Target, a DUF2004 domain-containing protein: MSDHADEVTRREHAARQAIKNGFDMEDEESGVAMFVAFHLEELAPDYWQARTGTPRPDPSAVLDVLELHGHWGEDDEMEYFDFTLPGGVTDYVISVHFDAKGKVAEISMES

Starting nanobody (VHH): EVQLVESGGGVVQPGRSLRLSCAASGFPLSFTSMHWVRQAPGKGLEWIGNIIFRSITNYNPSLKSLVTISRDDSTNTLYLQMNSLRAEDTAIYYCARRVNPPGSGPSRGRLEYWGKGTLVTVSS

Predicted starting complex, target first:
Amino acid sequence: MSDHADEVTRREHAARQAIKNGFDMEDEESGVAMFVAFHLEELAPDYWQARTGTPRPDPSAVLDVLELHGHWGEDDEMEYFDFTLPGGVTDYVISVHFDAKGKVAEISMES
Amino acid sequence: EVQLVESGGGVVQPGRSLRLSCAASGFPLSFTSMHWVRQAPGKGLEWIGNIIFRSITNYNPSLKSLVTISRDDSTNTLYLQMNSLRAEDTAIYYCARRVNPPGSGPSRGRLEYWGKGTLVTVSS
């Protein structure tokens, strides 16, 4: 088993991949789709221009600018990995839940 | 600078209705989880409810039939509508913004920014 720092890095990568793989704007009840749709609608075009190079990015481009907010919970604080938008512009996060085997179990939008 | 200012409190007769306001500045309400909390004389804090993105609300089950939380994003103002007021509703009413520090998780978030409160006295 990797040391703790290696496992944190692996889980951050796995969480980002799971967010992208589960992303579907047509699934309006998914936490990722809710997060992306809400922030595209409500944040100013200047925010997106600065972060993505365009004032109206594709929805998938929002996922590319997510930053790790933190990780917490059981399993040496590796149970949940929370991601948000840079700049402190939102209290909301995308939260990725890992099960006891270190696999992604659930993704939600949280505050 | 984050500021929250409650208003609309005062003396009201039992059975009447009252709407409290919370004017927020320094941040847009729509990107936050906003809460109403009250404290009756000699009692602890009692959570009333919250409002989150897309105006989704959650309420303390014991108060749900008596209160409605709403938000006006164009004026950045949060509201608490209270109906059929009773003497036991006498309290200082606060609005507050919930913040989850990095690594603390949503279940461990805390109300970090509070207004000064507005006093509601229900008295015949």

The site combined a helical face of the target (Met34, Phe35, Phe38, His39, Glu41, Glu42), a loop around Asp91 and Tyr92, a strand from His69 to Trp72, and the chain end at Ser111. Numbering runs sequentially along each chain, with no antibody scheme. All structures and outcomes here were computed and remain unverified predictions.

The first candidate combined two CDR3 mutations, Pro102 to Glu and Gly105 to Leu. The proline had rested on target His69, and the glycine had grazed target Trp72. With both in place, the binder was predicted to roughly match the starting sequence, which stayed the parent. Each new residue only brushed its partner, suggesting that the proline's packing was dispensable.

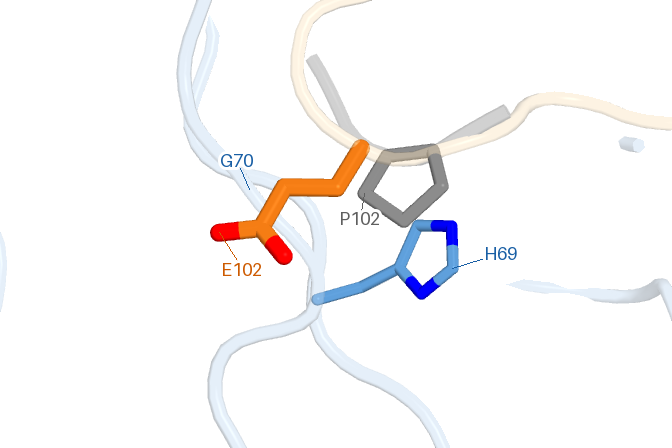
Pro102 to Glu near target His69 and Gly70, with the old side chain gray, the new one orange and the target's residues blue. In every panel, a dashed line is a polar contact in that particular model; the text goes by what most predictions agree on, which may be fewer bonds.

Gly105 to Phe was tried alone, at the same spot beside target Trp72. This variant was predicted to bind better and became the parent sequence. Phe105 lay against Trp72, and its backbone hydrogen-bonded to those of target His71 and Gly73. Binder Gly103 and Ser104 gained hydrogen bonds to target His71 and Glu77, respectively, and binder Arg54 a salt bridge to target Glu41. CDR3 had apparently settled along the strand.

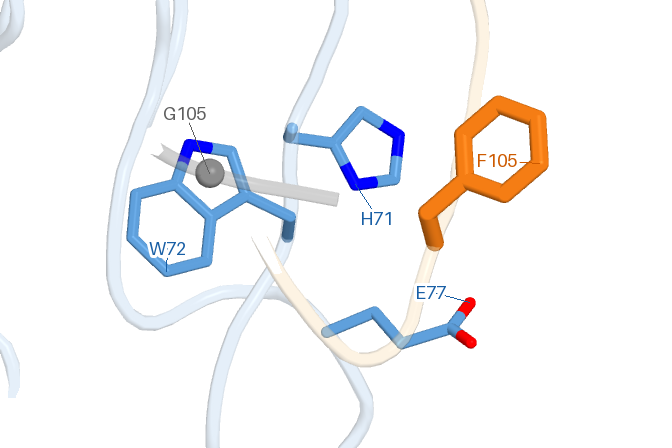
Gly105 to Phe beside target His71, Trp72 and Glu77, with the old binder laid onto the new pose.

Phe31 to Lys replaced a CDR1 ring nestled among target Phe38, His39, Glu42, Leu43 and Thr90. Recognition was expected to deteriorate sharply. No reliable binding arrangement emerged, plausibly because burying a charge in that partly greasy pocket is costly.

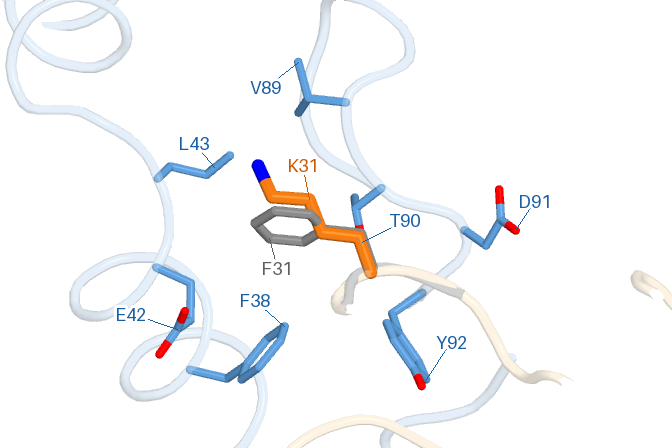
Phe31 to Lys laid onto the earlier pose, among target Phe38, Glu42, Leu43 and Thr90.

Thr32 to Ile altered a CDR1 residue that sat against target Asp91 and made a backbone hydrogen bond to target Tyr92. The result was a far weaker predicted binder, which could not be placed with confidence. A larger side chain without a hydroxyl probably suited the neighboring carboxylate poorly.

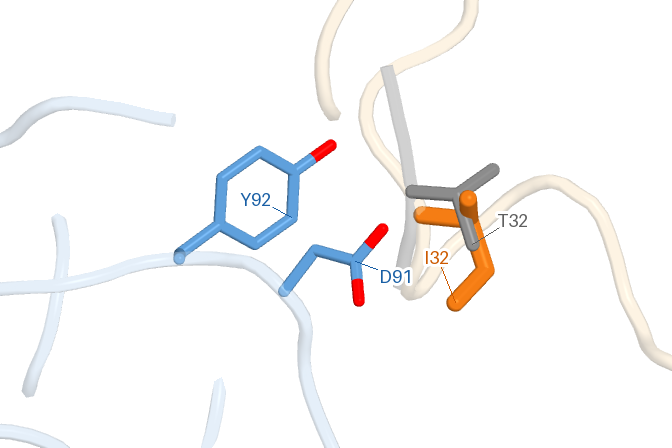
Thr32 to Ile beside target Asp91 and Tyr92.

Phe31 to Thr returned to the ring held between the target's helical face and Thr90. Swapped into the parent sequence, it severely impaired modelled binding and left the pose uncertain. Threonine is uncharged, so lost aromatic bulk was a likely problem shared with lysine.

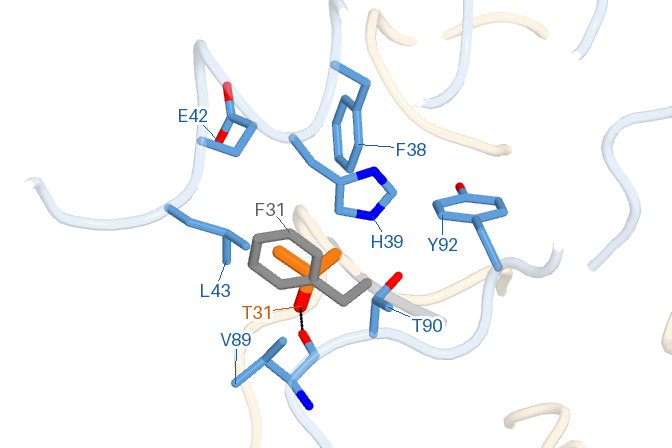
Phe31 to Thr among target Phe38, His39, Glu42, Leu43 and Thr90.

Thr32 to Arg put a positive charge where threonine had touched target Asp91. The model estimated that this greatly diminished binding, and it found no dependable pose. Taken with isoleucine, this suggested that fit mattered more here than complementary charge.

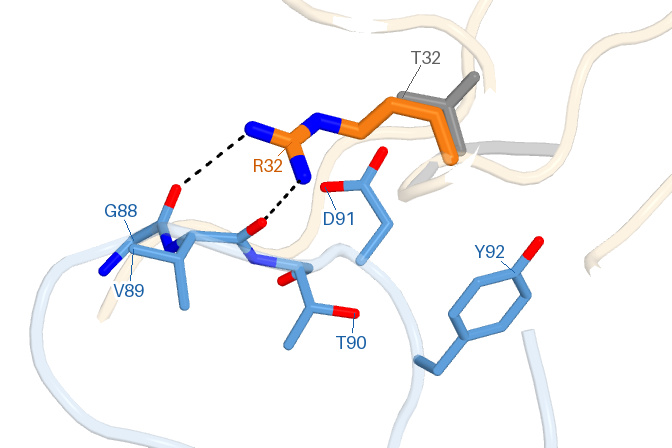
Thr32 to Arg beside the target loop from Gly88 to Tyr92.

Thr32 to Ser came paired with Arg98 to Tyr in CDR3. The threonine had leaned on target Asp91, while the arginine had hardly reached target Asp91 and Ser111. With these in place, the binder outperformed the parent sequence in the prediction, and both were carried forward. Ser32 kept the old contacts and added a hydrogen bond to Asp91, while Tyr98 and binder Ser33 packed against Ser111. A compact hydroxyl and a broad ring may both have helped, but this candidate could not apportion credit.

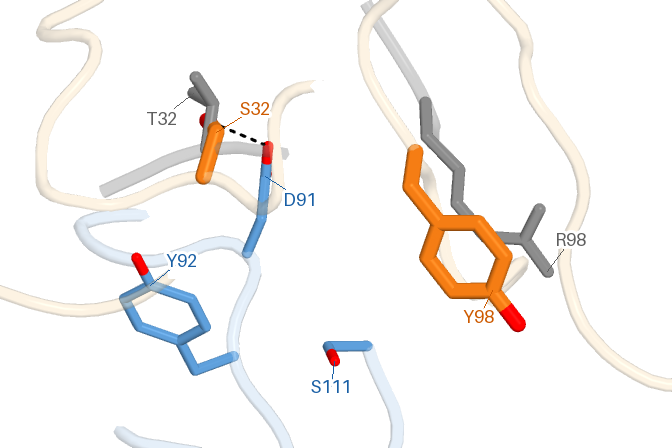
Thr32 to Ser and Arg98 to Tyr with target Asp91, Tyr92 and Ser111.

Next came Phe53 to His with Gly103 to Pro. In CDR2, Phe53 had covered target Met34, Phe35, Phe38, Tyr92 and Met109, while Gly103 had paired with the backbone of target His69 and His71. The variant was predicted to bind far worse. His53 packed against only Phe38 and Met109, and Pro103 made no lasting contact. Either could have been responsible, since histidine is polar for such a hydrophobic patch and proline lacks a backbone NH to donate.

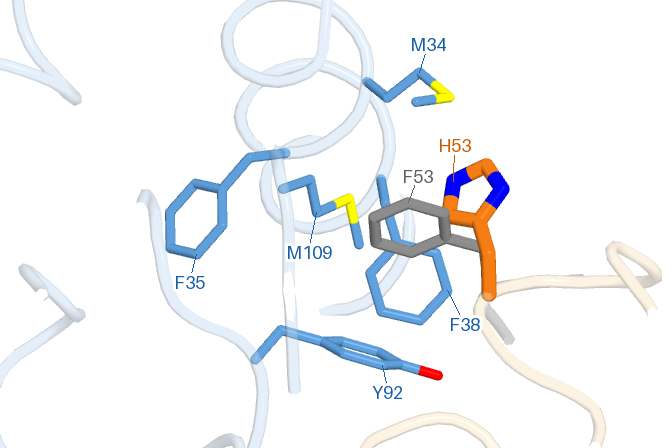
Phe53 to His among target Met34, Phe35, Phe38, Tyr92 and Met109.

Tyr98 to Thr removed the ring lying on target Ser111. Computed recognition deteriorated greatly. Threonine scarcely reached the target, and binder Gly103 and Ser104 lost their hydrogen bonds to it, so the tyrosine may also have braced CDR3.

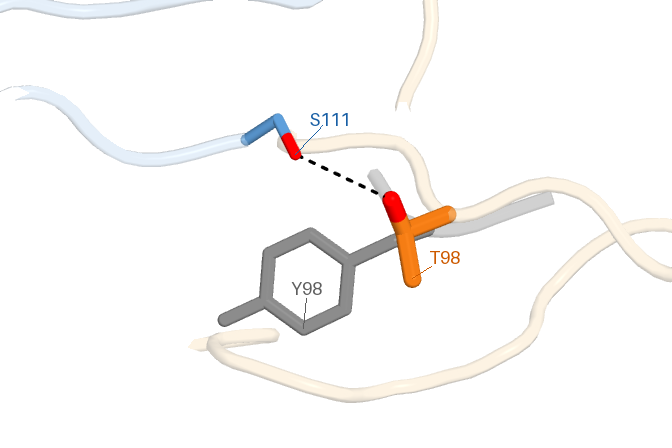
Tyr98 to Thr beside target Ser111.

Phe31 to Ser and Arg54 to Met replaced the pocket-filling ring and a CDR2 residue salt-bridged to target Glu41 and Glu42. The binder ended up far weaker in the model, with no trustworthy pose. Given the other mutations at position 31, losing the ring may have been enough.

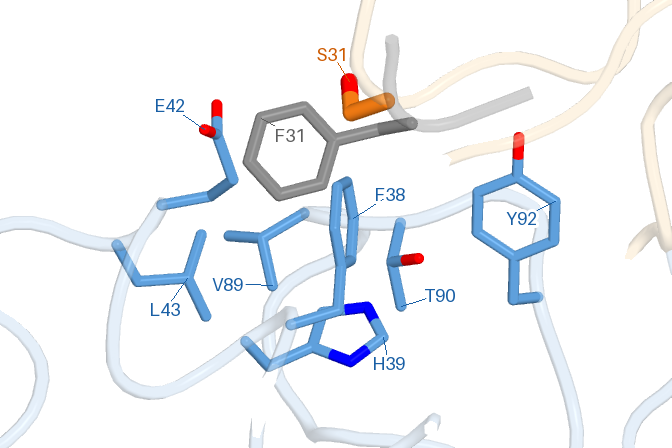
Phe31 to Ser among target Phe38, His39, Glu42, Leu43 and Thr90.

Arg97 to Phe changed the CDR3 residue that formed a salt bridge with target Asp91. In the parent sequence, this heavily impaired predicted binding. The ring only skimmed Asp91, and binder Ser33, Asn100 and Gly103 lost contacts too. The carboxylate seemingly needed its positive partner.

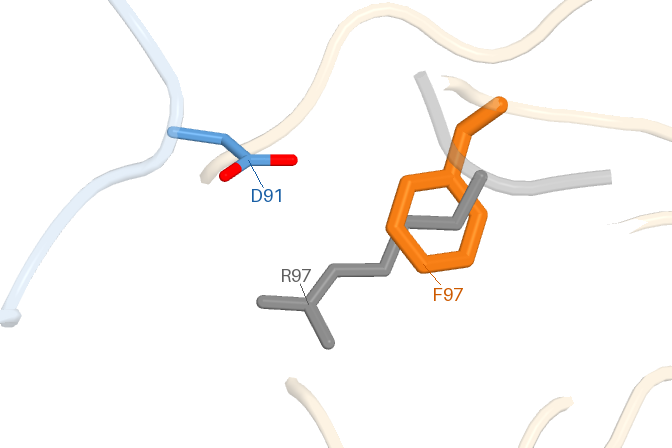
Arg97 to Phe beside target Asp91.

Ser30 to Trp and Pro106 to Tyr enlarged residues that had made backbone hydrogen bonds to target Tyr92 and Gly73, respectively. The model estimated much diminished binding. Trp30 gained packing against target Phe38 and Glu42, but Tyr106 lost the Gly73 bond, binder Gly103 its bond to target His71, and binder Arg54 its bridge to target Glu41. The extra bulk may have displaced more useful contacts than it made.

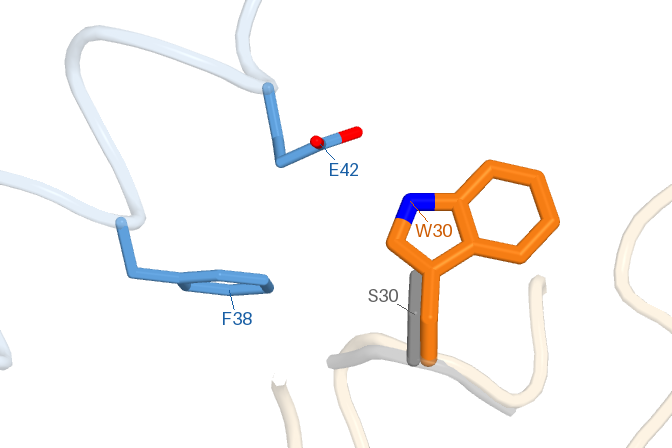
Ser30 to Trp beside target Phe38 and Glu42.

Ile52 to Val shortened a CDR2 side chain touching target Tyr92, while Ser107 to Asp changed one at the fringe of target Trp72 and Gly73. With both in place, the binder was predicted to roughly equal the parent sequence, which was retained. Valine still reached Tyr92 and aspartate stayed peripheral, while gains and losses elsewhere perhaps cancelled.

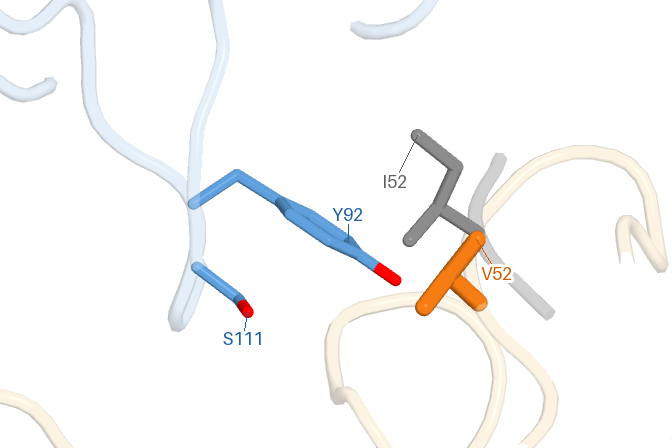
Ile52 to Val near target Tyr92 and Ser111.

Asn50 to Ser and Tyr98 to Gln both lay near target Ser111, which the asparagine had grazed and the tyrosine had pressed against. This variant was predicted to bind worse. Ser50 made no steady contact, and binder Asn100 left target Val93. Gln98 still touched Ser111 and hydrogen-bonded to its backbone, so an added bond apparently did not offset the losses.

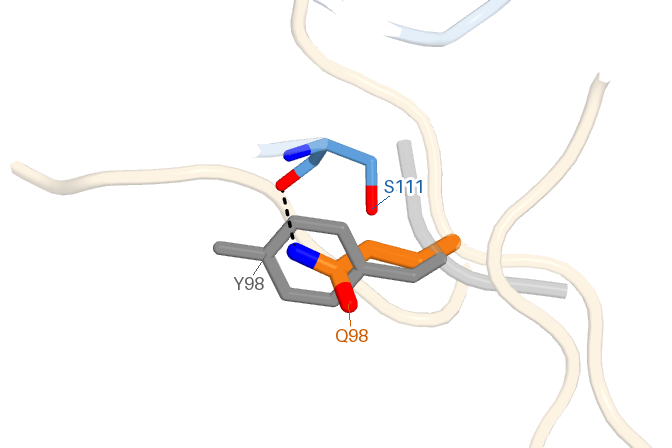
Tyr98 to Gln beside target Ser111.

Phe53 to Leu and Arg54 to Phe exchanged the ring on the hydrophobic patch and the partner of target Glu41 and Glu42. Recognition was expected to continue about unaltered, and the parent sequence stayed. Leu53 still touched target Phe38, Tyr92 and Met109, while Phe54 covered target Met34, Ala37 and Phe38. New nonpolar packing may have compensated for the missing salt bridges.

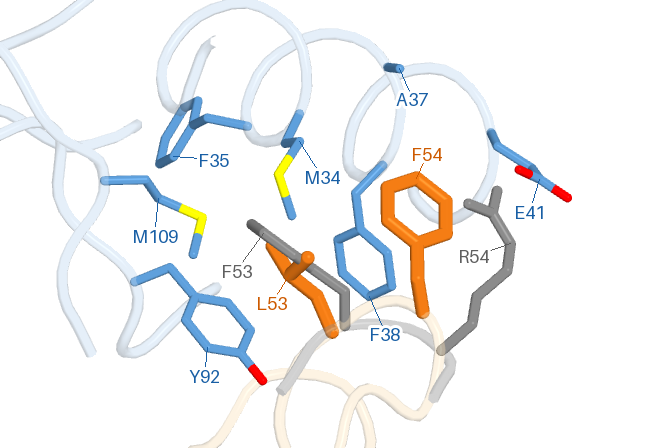
Phe53 to Leu and Arg54 to Phe among target Met34, Ala37, Phe38, Glu41, Tyr92 and Met109.

Asn100 to Val was combined with Arg108 to Ser. The asparagine had contacted target Val93 and made a backbone hydrogen bond to target His69, and the arginine had lain on target Trp72. The swap gave a much weaker predicted binder. Val100 kept the bond but packed against target Ser111 instead, Ser108 lost steady contact, and binder Ser30, Ser32 and Ser33 each shed an interaction. One or both of the old side chains probably helped seat the binder.

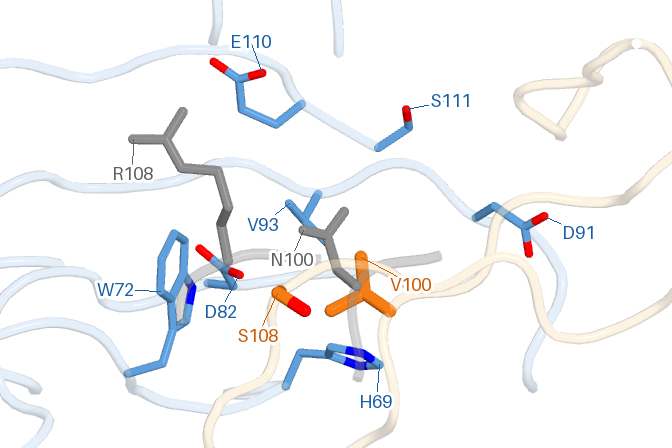
Asn100 to Val and Arg108 to Ser with target His69, Trp72, Val93 and Ser111.

Phe105 to Gly came with Pro106 to Ser. Both old residues had bonded to the backbone of target Gly73, and Phe105 had also engaged target His71 and Trp72. Swapped into the parent sequence, the pair boosted predicted binding and was kept. Both new residues made backbone hydrogen bonds with His71, and binder Ser104 traded its bond to target Glu77 for packing against His71. Removing the proline may have let the loop follow the strand without an aromatic anchor, though neither mutation was tested alone on this parent.

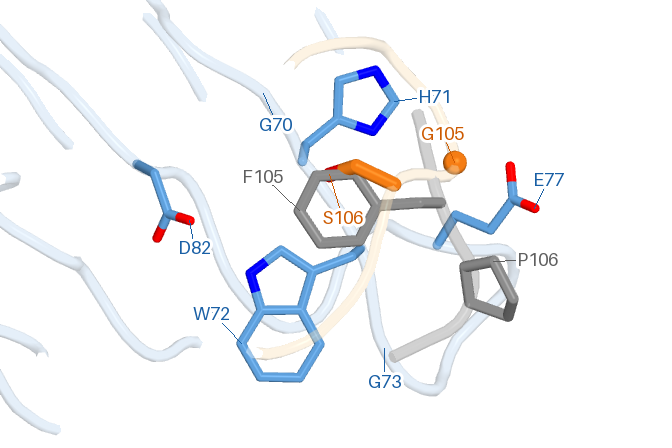
Phe105 to Gly and Pro106 to Ser along target His71, Trp72, Gly73 and Glu77.

That candidate was the best overall: EVQLVESGGGVVQPGRSLRLSCAASGFPLSFSSMHWVRQAPGKGLEWIGNIIFRSITNYNPSLKSLVTISRDDSTNTLYLQMNSLRAEDTAIYYCARYVNPPGSGSSRGRLEYWGKGTLVTVSS

It differed from the start by Thr32 to Ser, Arg98 to Tyr and Pro106 to Ser, and was predicted to bind far better, with a confidently modelled interface.

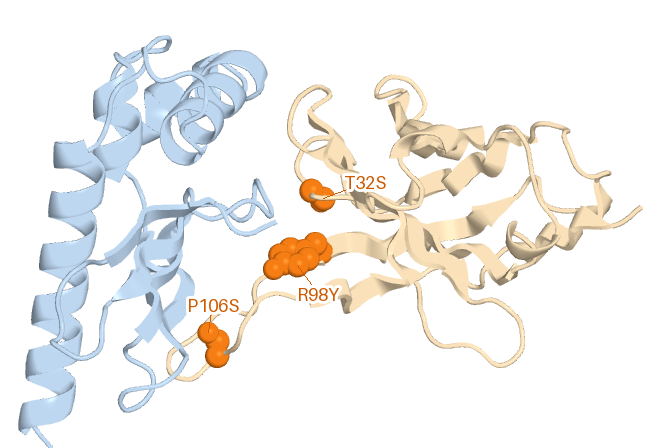
The final complex, with the target pale blue, the binder pale orange and the side chains that differ from the start as orange spheres.

Overall, the predictions favored a binder with an aromatic Phe31 between the target's helical face and Thr90, and a hydrophobic residue at 53 against target Phe38, Tyr92 and Met109. Around target Asp91 they favored a small hydroxyl at binder position 32 and a positive Arg97, with binder Tyr98 against target Ser111. CDR3 did best when its backbone paired with target His69 and His71, with small residues at binder positions 103 to 106 and with Asn100 and Arg108 retained. Binder positions 52, 54, 102 and 107 tolerated change in some combinations. The changes to avoid were polar or charged replacements at 31, bulk at 32, and loss of the charge at 97 or the ring at 98. On the less certain evidence of paired mutations, the predictions also disfavored histidine at 53, proline at 103 and large rings at 30 and 106.